The target is the tyrosine recombinase XerC from Enterobacterales.

Target sequence: MKKRKHLTGNEIEKLLEISLEGTHGVRDYCIVYLSFTHGLRVSELCSLRLSDIDLEERTICIYRLKNGFSTIHPLRDKEVVMLRAWFKLRDEFNGADSEWVFLSAKGLKISRKRVYSLISNLGVMANIPVKVHPHMLRHSCGFALADQGVDTRLIQDYLGHRNIQHTVTYTASNSARFLKLWGRVQGRGVNSEGW

Starting binder sequence: NKEEKEELRKELIEIAKKLLRRISTMKNEELVQRMIDMFMRILDVLIGPSTIEEYKEVIEESEKLLEEVIAEEEREKQ

Predicted complex (target, then binder):
């Protein structure tokens, strides 16, 4: 009998809201939200650089460090809000002149161990009945998209799986194909990146 | 005093959560922009060296906005 490998949408929301109560709430919110929304591995999250995020164009470039191709994803409206907030706070950290999006309290690139610890602690604080760890957020991304009826190949491309060569080449440079994944279905008019 | 400030801080965080929950579902675009602006203002107060007066001012203004948001949310459910 296997433990479940993903979190429900409600459990993701509990993690996000409980993070705001912590000392580094804005940073930790962004860590959880980006990890879930983009299916990041913990090493990929820790290695995000400021140059990978474009808040004006609302894009994030994800370099898949293992077994995959890089992709460009649209940022959701809440992500832009929270990343803008985190960058304001980050300016006051030691190490603010470094290239890394996420810094430890000491101003160093945030470690995988620290991310594992903070996510596990958030799971306890949110009373989630399974032990929460970073790769569950990536599984939750895939599961949530599948539950919404998103095509399996599109999910594979979004997560950066190297299953078919032409798929990876085709998707790496074009975030537009992902614009509606997390937003409301647009009958006509506004797709506000989820607003 | 420190205890009063901490209680005001907790109150402001709860308002921020309520606004954030509604940003992606509210259809009224003008109201959404006001919600985003207020959310950012709340964070500025929480992060910076804010006085008790600044906390109280933002709480009052954000509660008024939240009342408008909830009323509009009910209309959009119609």
């Amino acid at each position: 009998m296997k433990k479940r490998k993903h979190l429900t949408g409600n459990e993701i929301e509990k993690l996000l809201e409980i993070s705001l109560e912590g000392t580094h709430g804005v940073r930790d919110y962004c860590i959880v939200y980006l990890s879930f929304t983009h299916g990041l591995r913990v090493s990929e999250l820790c290695s995000l650089r400021l140059s990978d995020i474009d808040l004006e164009e609302r894009t994030i470039c994800i370099y898949r460090l293992k077994n995959g191709f890089s992709t460009i994803h649209p940022l959701r409206d809440k992500e832009v809000v929270m990343l803008r907030a985190w960058f304001k706070l980050r300016d006051e950290f030691n190490g603010a002149d470094s290239e890394w999006v996420f810094l430890s309290a000491k101003g160093l690139k945030i470690s995988r161990k620290r991310v594992y610890s903070l996510i596990s602690n958030l799971g306890v604080m949110a009373n989630i009945p399974v032990k929460v760890h970073p790769h569950m957020l990536r599984h939750s991304c895939g599961f949530a998209l599948a539950d919404q009826g998103v095509d399996t190949r599109l999910i594979q491309d979004y997560l950066g799986h190297r299953n078919i060569q032409h798929t990876v080449t085709y998707t790496a440079s074009n975030s537009a194909r992902f614009l509606k994944l997390w937003g409301r279905v647009q009958g006509r008019g506004v797709n506000s990146e989820g607003w | 005093n420190k205890e009063e400030k901490e209680e005001l801080r907790k109150e402001l965080i709860e308002i921020a959560k309520k606004l954030l929950r509604r940003i992606s579902t509210m259809k009224n675009e003008e109201l959404v922009q006001r919600m985003i602006d207020m959310f950012m203002r709340i964070l500025d107060v929480l992060i910076g060296p804010s006085t008790i007066e600044e906390y109280k001012e933002v709480i009052e203004e954000s509660e008024k906005l939240l009342e408008e948001v909830i009323a509009e949310e009910e209309r959009e459910k119609q």

All structures and binding outcomes described here are computer predictions, not measurements.

## Mutant 1: E14R/L43K

The starting binder is the first template, the best design so far, which stays in use until a mutant outranks it. Its E14, on helix 1, lies near the like-charged target E21, while its L43, on helix 2, grazes target V26 and A85.

The pair is predicted to weaken binding, and the mutant has no reliable placement on the target. Arginine should suit an acidic neighbor, so suspicion falls on putting lysine beside nonpolar residues, though neither mutation is isolated.

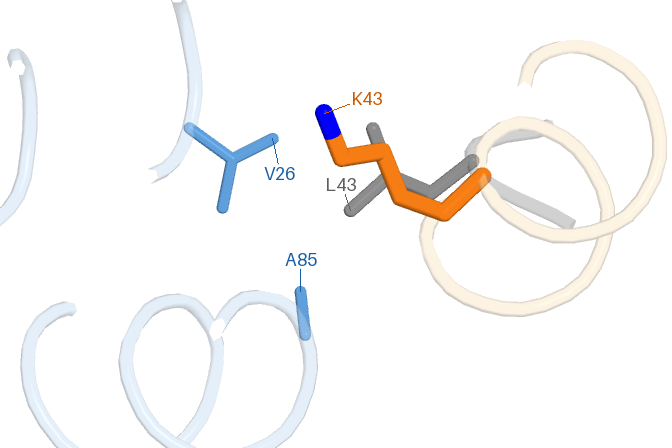
L43K is overlaid on the template's pose near target V26 and A85, with the old side chain gray, the new one orange and target residues blue. In every panel, a dashed line is a polar contact in that particular model; the description keeps to bonds found in a majority of the models.

## Mutant 2: R21H

Binder R21, on helix 1, forms a salt bridge with target E17. Histidine here is computed to be unfavorable. Its contacts are uncertain, but a shorter, mostly neutral side chain probably cannot maintain the charge pair.

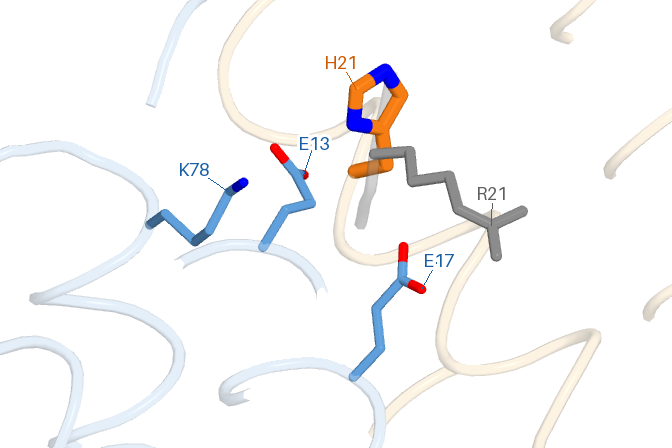
R21H is shown with target E13, E17 and K78.

## Mutant 3: L20Y/I36V

Binder L20, on helix 1, nestles against target Y29, K78 and M82 and has a backbone hydrogen bond to K78. On helix 2, binder I36 rests on target V81.

These mutations are predicted to diminish binding sharply. No dependable pose emerges, leaving it open whether the larger residue at 20, the smaller one at 36 or both are responsible.

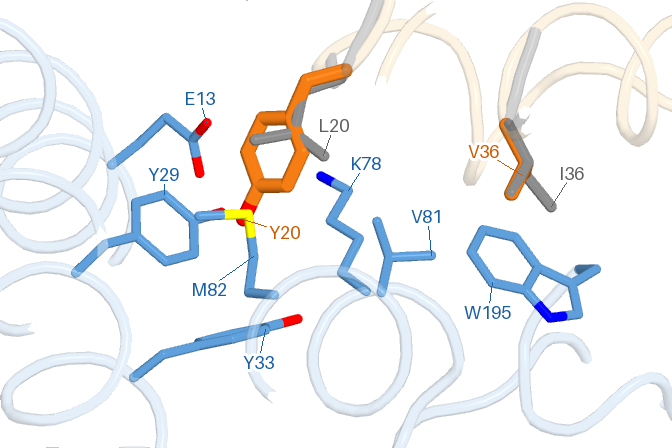
L20Y/I36V is overlaid on the template's pose among target Y29, K78, V81 and M82.

## Mutant 4: K17Y/I36F

Aromatic rings replace binder K17, which lies against target E17 and forms a salt bridge with target E21, and binder I36, which touches target V81.

Binding is predicted to weaken greatly, and the new contacts are unresolved. Tyrosine cannot supply lysine's positive charge, a plausible cost, and phenylalanine may add crowding.

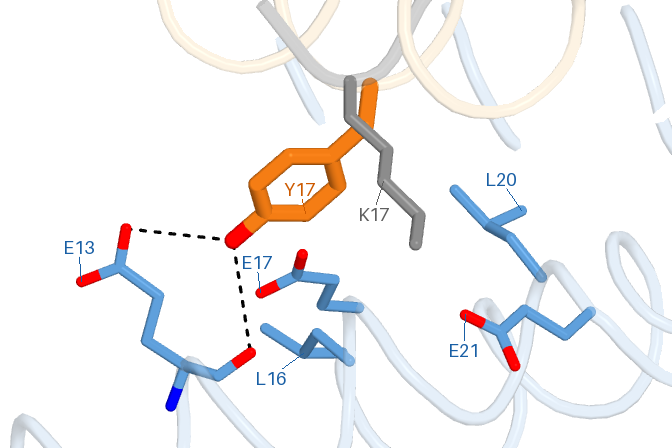
K17Y appears beside target E13, E17 and E21.

## Mutant 5: E29K/I36L

This mutant reverses the charge of binder E29, a helix 2 residue with no lasting target contact, and reshapes binder I36, next to target V81.

The combination is computed to be unfavorable. Leucine branches differently from isoleucine and might fit less well, but there is no trustworthy structure to explain the result.

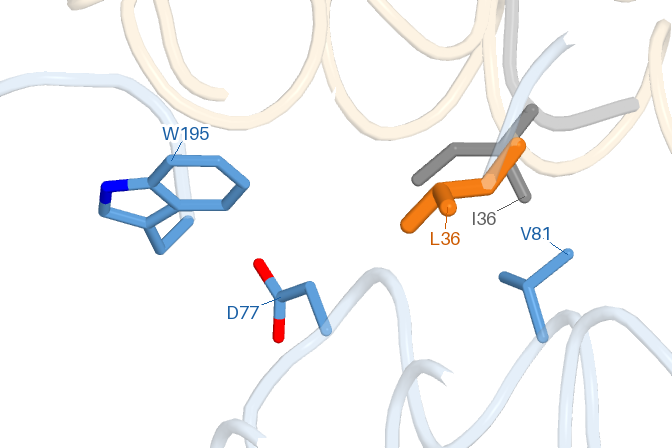
I36L is drawn with target D77, V81 and W195.

## Mutant 6: L20D/M40V

Binder L20 sits among target Y29, K78 and M82, and binder M40, on helix 2, covers target A85. Changing them to aspartate and valine is predicted to diminish binding severely.

The bound arrangement is uncertain. A carboxylate is costly to bury against aromatic and methionine side chains, which makes L20D a likely contributor, although valine's poor fit to helices could also matter.

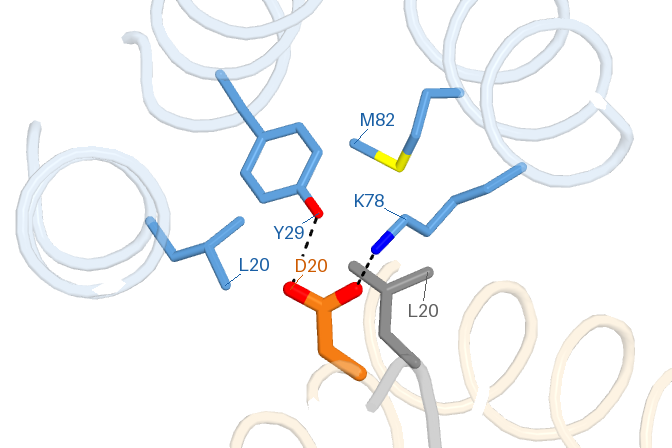
Binder mutation L20D is shown among target L20, Y29, K78 and M82.

## Mutant 7: K17Y/M40Q

Tyrosine again replaces binder K17, the partner of target E21, while polar glutamine replaces binder M40 over target A85.

The mutant is predicted to weaken binding and cannot be positioned with confidence. Both mutants containing K17Y fall behind, consistent with a useful salt bridge, but each carries a second mutation.

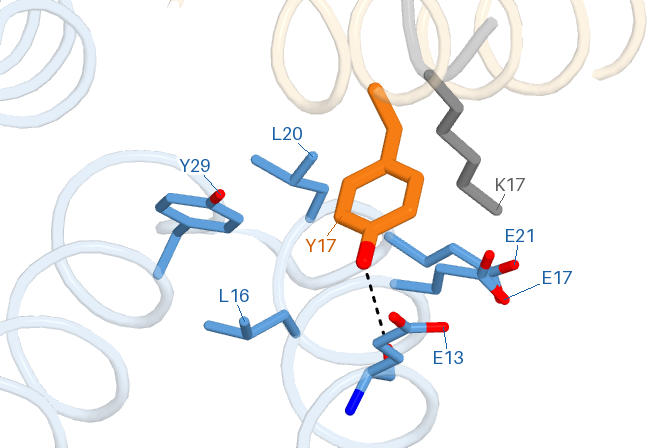
K17Y is pictured with target E17, L20, E21 and Y29.

## Mutant 8: L20W/R21N

Adjacent helix 1 residues change together: binder L20, which contacts target Y29, K78 and M82, and binder R21, which pairs with target E17.

The result is computed to be highly unfavorable, with no clear binding mode. Tryptophan may be too large for the site, and asparagine lacks the charge for a salt bridge.

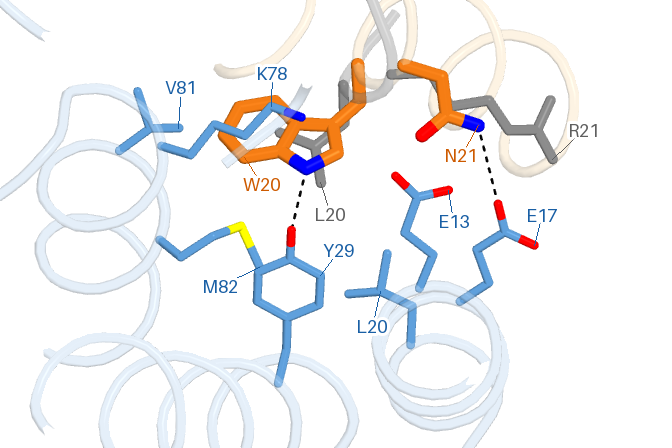
L20W/R21N is displayed with target E17, Y29, K78 and M82.

## Mutant 9: S24Y/E29W

Large aromatics replace binder S24, a helix 1 residue that only brushes target K78 and R184, and binder E29, which has no regular partner on the target.

They are predicted to weaken binding substantially. Their contacts cannot be assigned, but one possibility is that position 24, although lightly engaged, has little room for a ring.

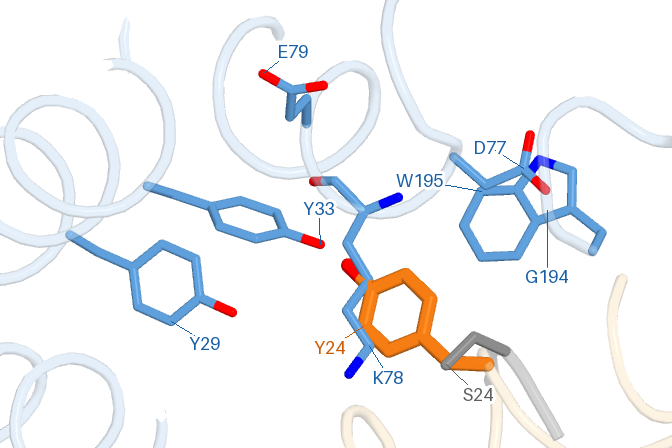
S24Y is superimposed on the template's pose near target Y33, D77 and K78.

## Mutant 10: L20Y

Here tyrosine alone replaces binder L20 against target Y29, K78 and M82. This single mutation is predicted to diminish binding sharply, so it could account for mutant 3 without any help from I36V.

No convincing pose is available. Either the bulk of the ring or its polar hydroxyl could be the difficulty.

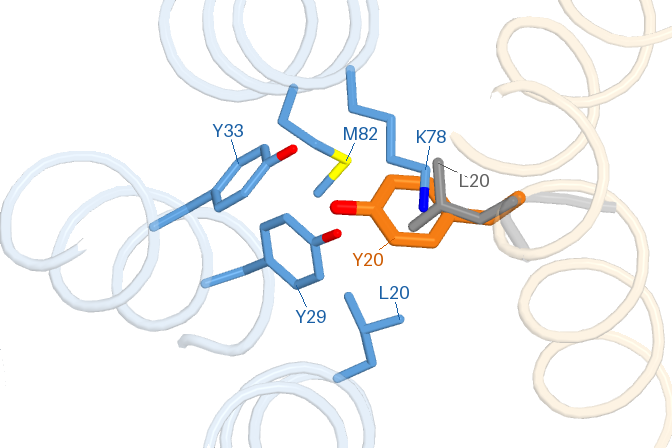
L20Y is laid onto the template's pose beside target Y29, Y33, K78 and M82.

## Mutant 11: I23V/I36F

Binder I23, on helix 1, has no persistent target contact, whereas binder I36 leans on target V81. Shrinking the first and enlarging the second is computed to be unfavorable.

The geometry is too uncertain to show why. Valine, leucine and phenylalanine at 36 have all appeared in poorer mutants, suggesting a preference for isoleucine, though none is tested alone.

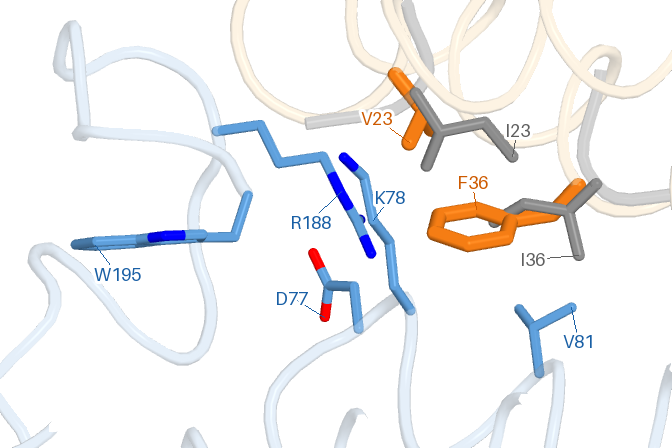
I23V/I36F is shown with target D77, K78 and V81.

## Mutant 12: L20F

Phenylalanine now takes the place of binder L20 among target Y29, K78 and M82. Binding is predicted to stay about the same, and the starting design remains the template.

In a shifted pose, the ring meets target L20, Y29 and M82. Binder S24, F39 and M40 gain contacts with target K78, A85 and K88, respectively, while binder K17 and F39 lose their packing against target E17 and V81. Since a ring is tolerated, tyrosine's penalty probably comes from its hydroxyl.

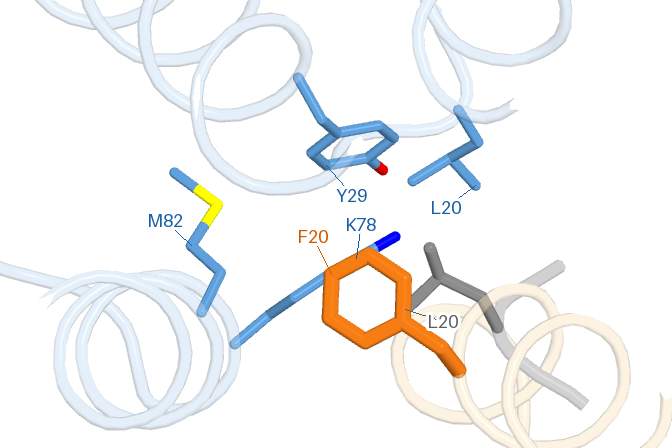
Binder mutation L20F is drawn among target L20, Y29, K78 and M82.

## Mutant 13: S24D

Binder S24, in only glancing contact with target K78 and R184, becomes aspartate. The mutation is predicted to strengthen binding greatly, and this mutant becomes the template.

The binder shifts, and its D24 lies against target K78 and hydrogen bonds to that residue's backbone. A short carboxylate is a good acceptor for backbone NH groups exposed near the start of a helix. That benefit apparently outweighs the nearby negative charge of target D77.

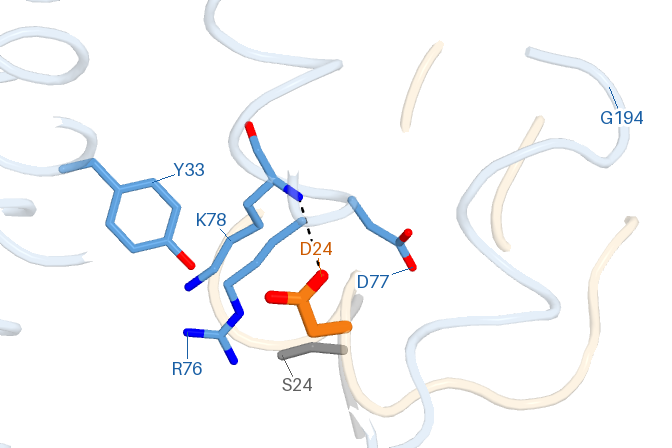
S24D appears with target Y33, R76, D77 and K78.

## Mutant 14: L20K/L43K

In the new template, binder L20 contacts target Y29 and M82, and binder L43 contacts target V26. Turning both into lysine is predicted to weaken binding severely.

The mutant has no well-defined pose. Each mutation puts a charge where leucine made nonpolar contact, so the cost of shedding water is a likely explanation.

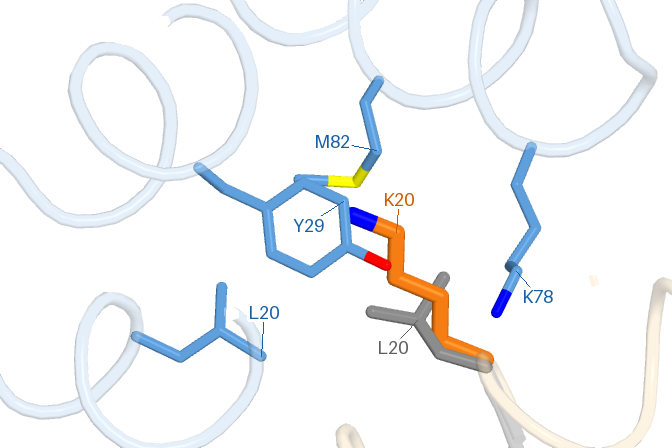
L20K is overlaid on the template's pose near target Y29, K78 and M82.

## Mutant 15: V32K/M40N

Both mutations lie on helix 2, where binder V32 has no consistent target contact and binder M40 rests on target A85. Together they are predicted to boost binding, and both join S24D in the template.

The pose moves again. Binder K32 forms a salt bridge with target D77, binder D24 gains contact with target R76, and binder N40 has no stable partner. The lysine may offset the repulsion between binder D24 and target D77, but its contribution cannot be separated from that of M40N.

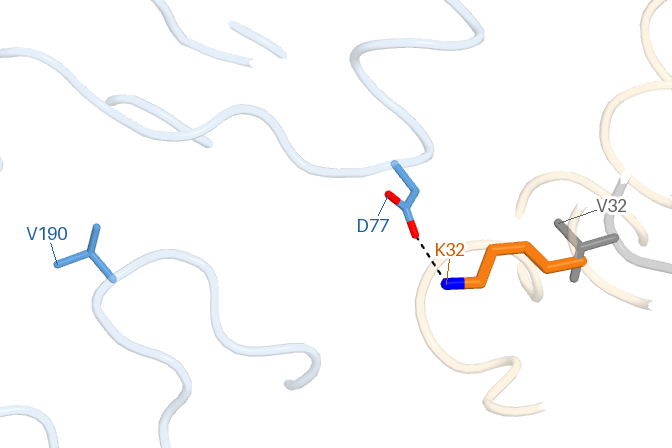
V32K is shown with target D77 and V190.

## Mutant 16: L20I/D24S

Binder L20 now touches target Y29, K78 and M82. Binder D24 has a salt bridge with target R76 and hydrogen bonds to target Y33 and the backbone of D77 and K78. Placing isoleucine at 20 and restoring serine at 24 is computed to be strongly unfavorable.

Binder I20 trades target Y29 for V81, while binder S24 loses the polar network and touches only target G194. Given mutant 13, losing aspartate probably explains much of the drop, although isoleucine may contribute.

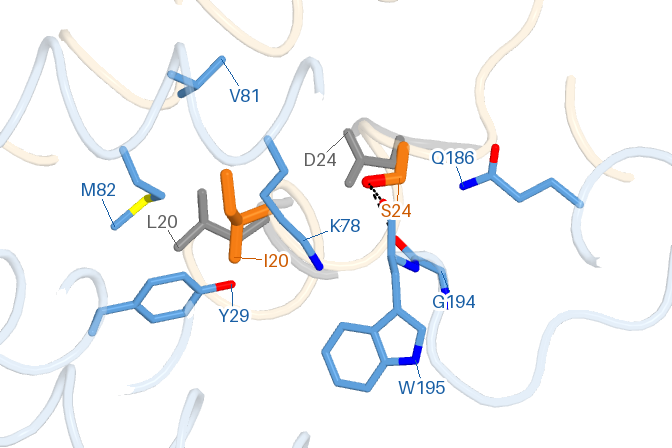
L20I/D24S is pictured with target Y29, K78, V81, M82 and G194.

## Mutant 17: A16L/F39L

Leucine replaces both binder A16, a helix 1 residue without a sustained target contact, and binder F39, which sits on helix 2 against target V81 and M82. The pair is predicted to strengthen binding and is carried forward.

Binder L16 reaches target L20, binder L39 keeps target V81, and binder L43 gains target V81 and M82. Some contacts disappear, including the hydrogen bond from binder D24 to target Y33. Adding bulk on one helix and trimming the other may improve the nonpolar fit, but neither mutation can be credited alone.

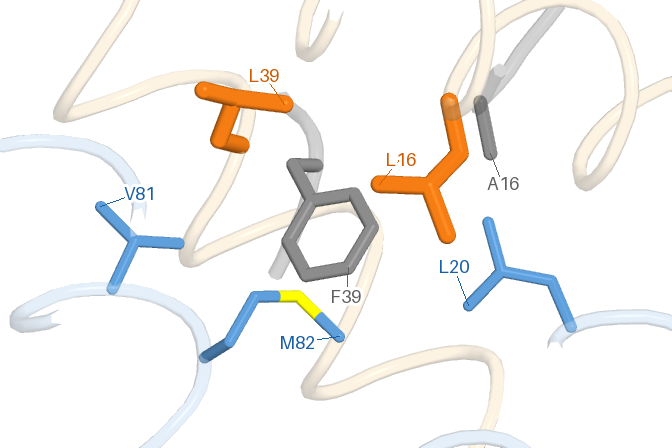
A16L/F39L is drawn with target L20, V81 and M82.

## The resulting design

The best design overall is mutant 17, which carries A16L/S24D/V32K/F39L/M40N and is predicted to bind far more strongly than the starting binder.

Final sequence: NKEEKEELRKELIEILKKLLRRIDTMKNEELKQRMIDMLNRILDVLIGPSTIEEYKEVIEESEKLLEEVIAEEEREKQ

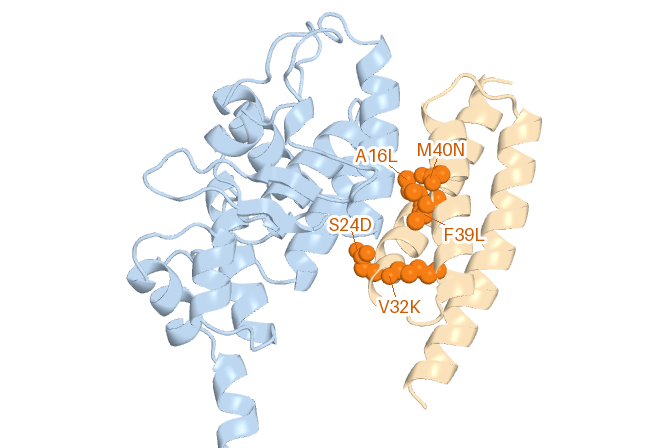
The whole final complex shows the target in pale blue and the binder in pale orange, with side chains that differ from the start as orange spheres.

## What this target wants from a binder

The predictions favor a nonpolar center with complementary charges around it. Binder leucines at 16, 20, 39 and 43 cover target L20, Y29, V81, M82 and A85, and binder I47 extends the packing to target K88 and L89. Binder position 20 appears especially selective: leucine and phenylalanine serve about equally, while tyrosine is heavily penalized.

The clearest single gain comes from aspartate at binder position 24, which in the final model pairs with target R76 and hydrogen bonds to the backbone of target D77. The favored design also has positive residues at binder positions 17, 21 and 32, facing target E21, E17 and D77, respectively, and an acid at 44, facing target K88. Methionine at binder position 40 seems dispensable, at least alongside V32K.

The predictions argue against a hydroxyl-bearing ring at binder position 20 and against giving up binder R21 or D24. With less certainty, because the evidence comes from paired mutations, they also discourage charges at binder positions 20 and 43, tryptophan at 20, tyrosine at 17 or 24, and replacing the isoleucine at 36.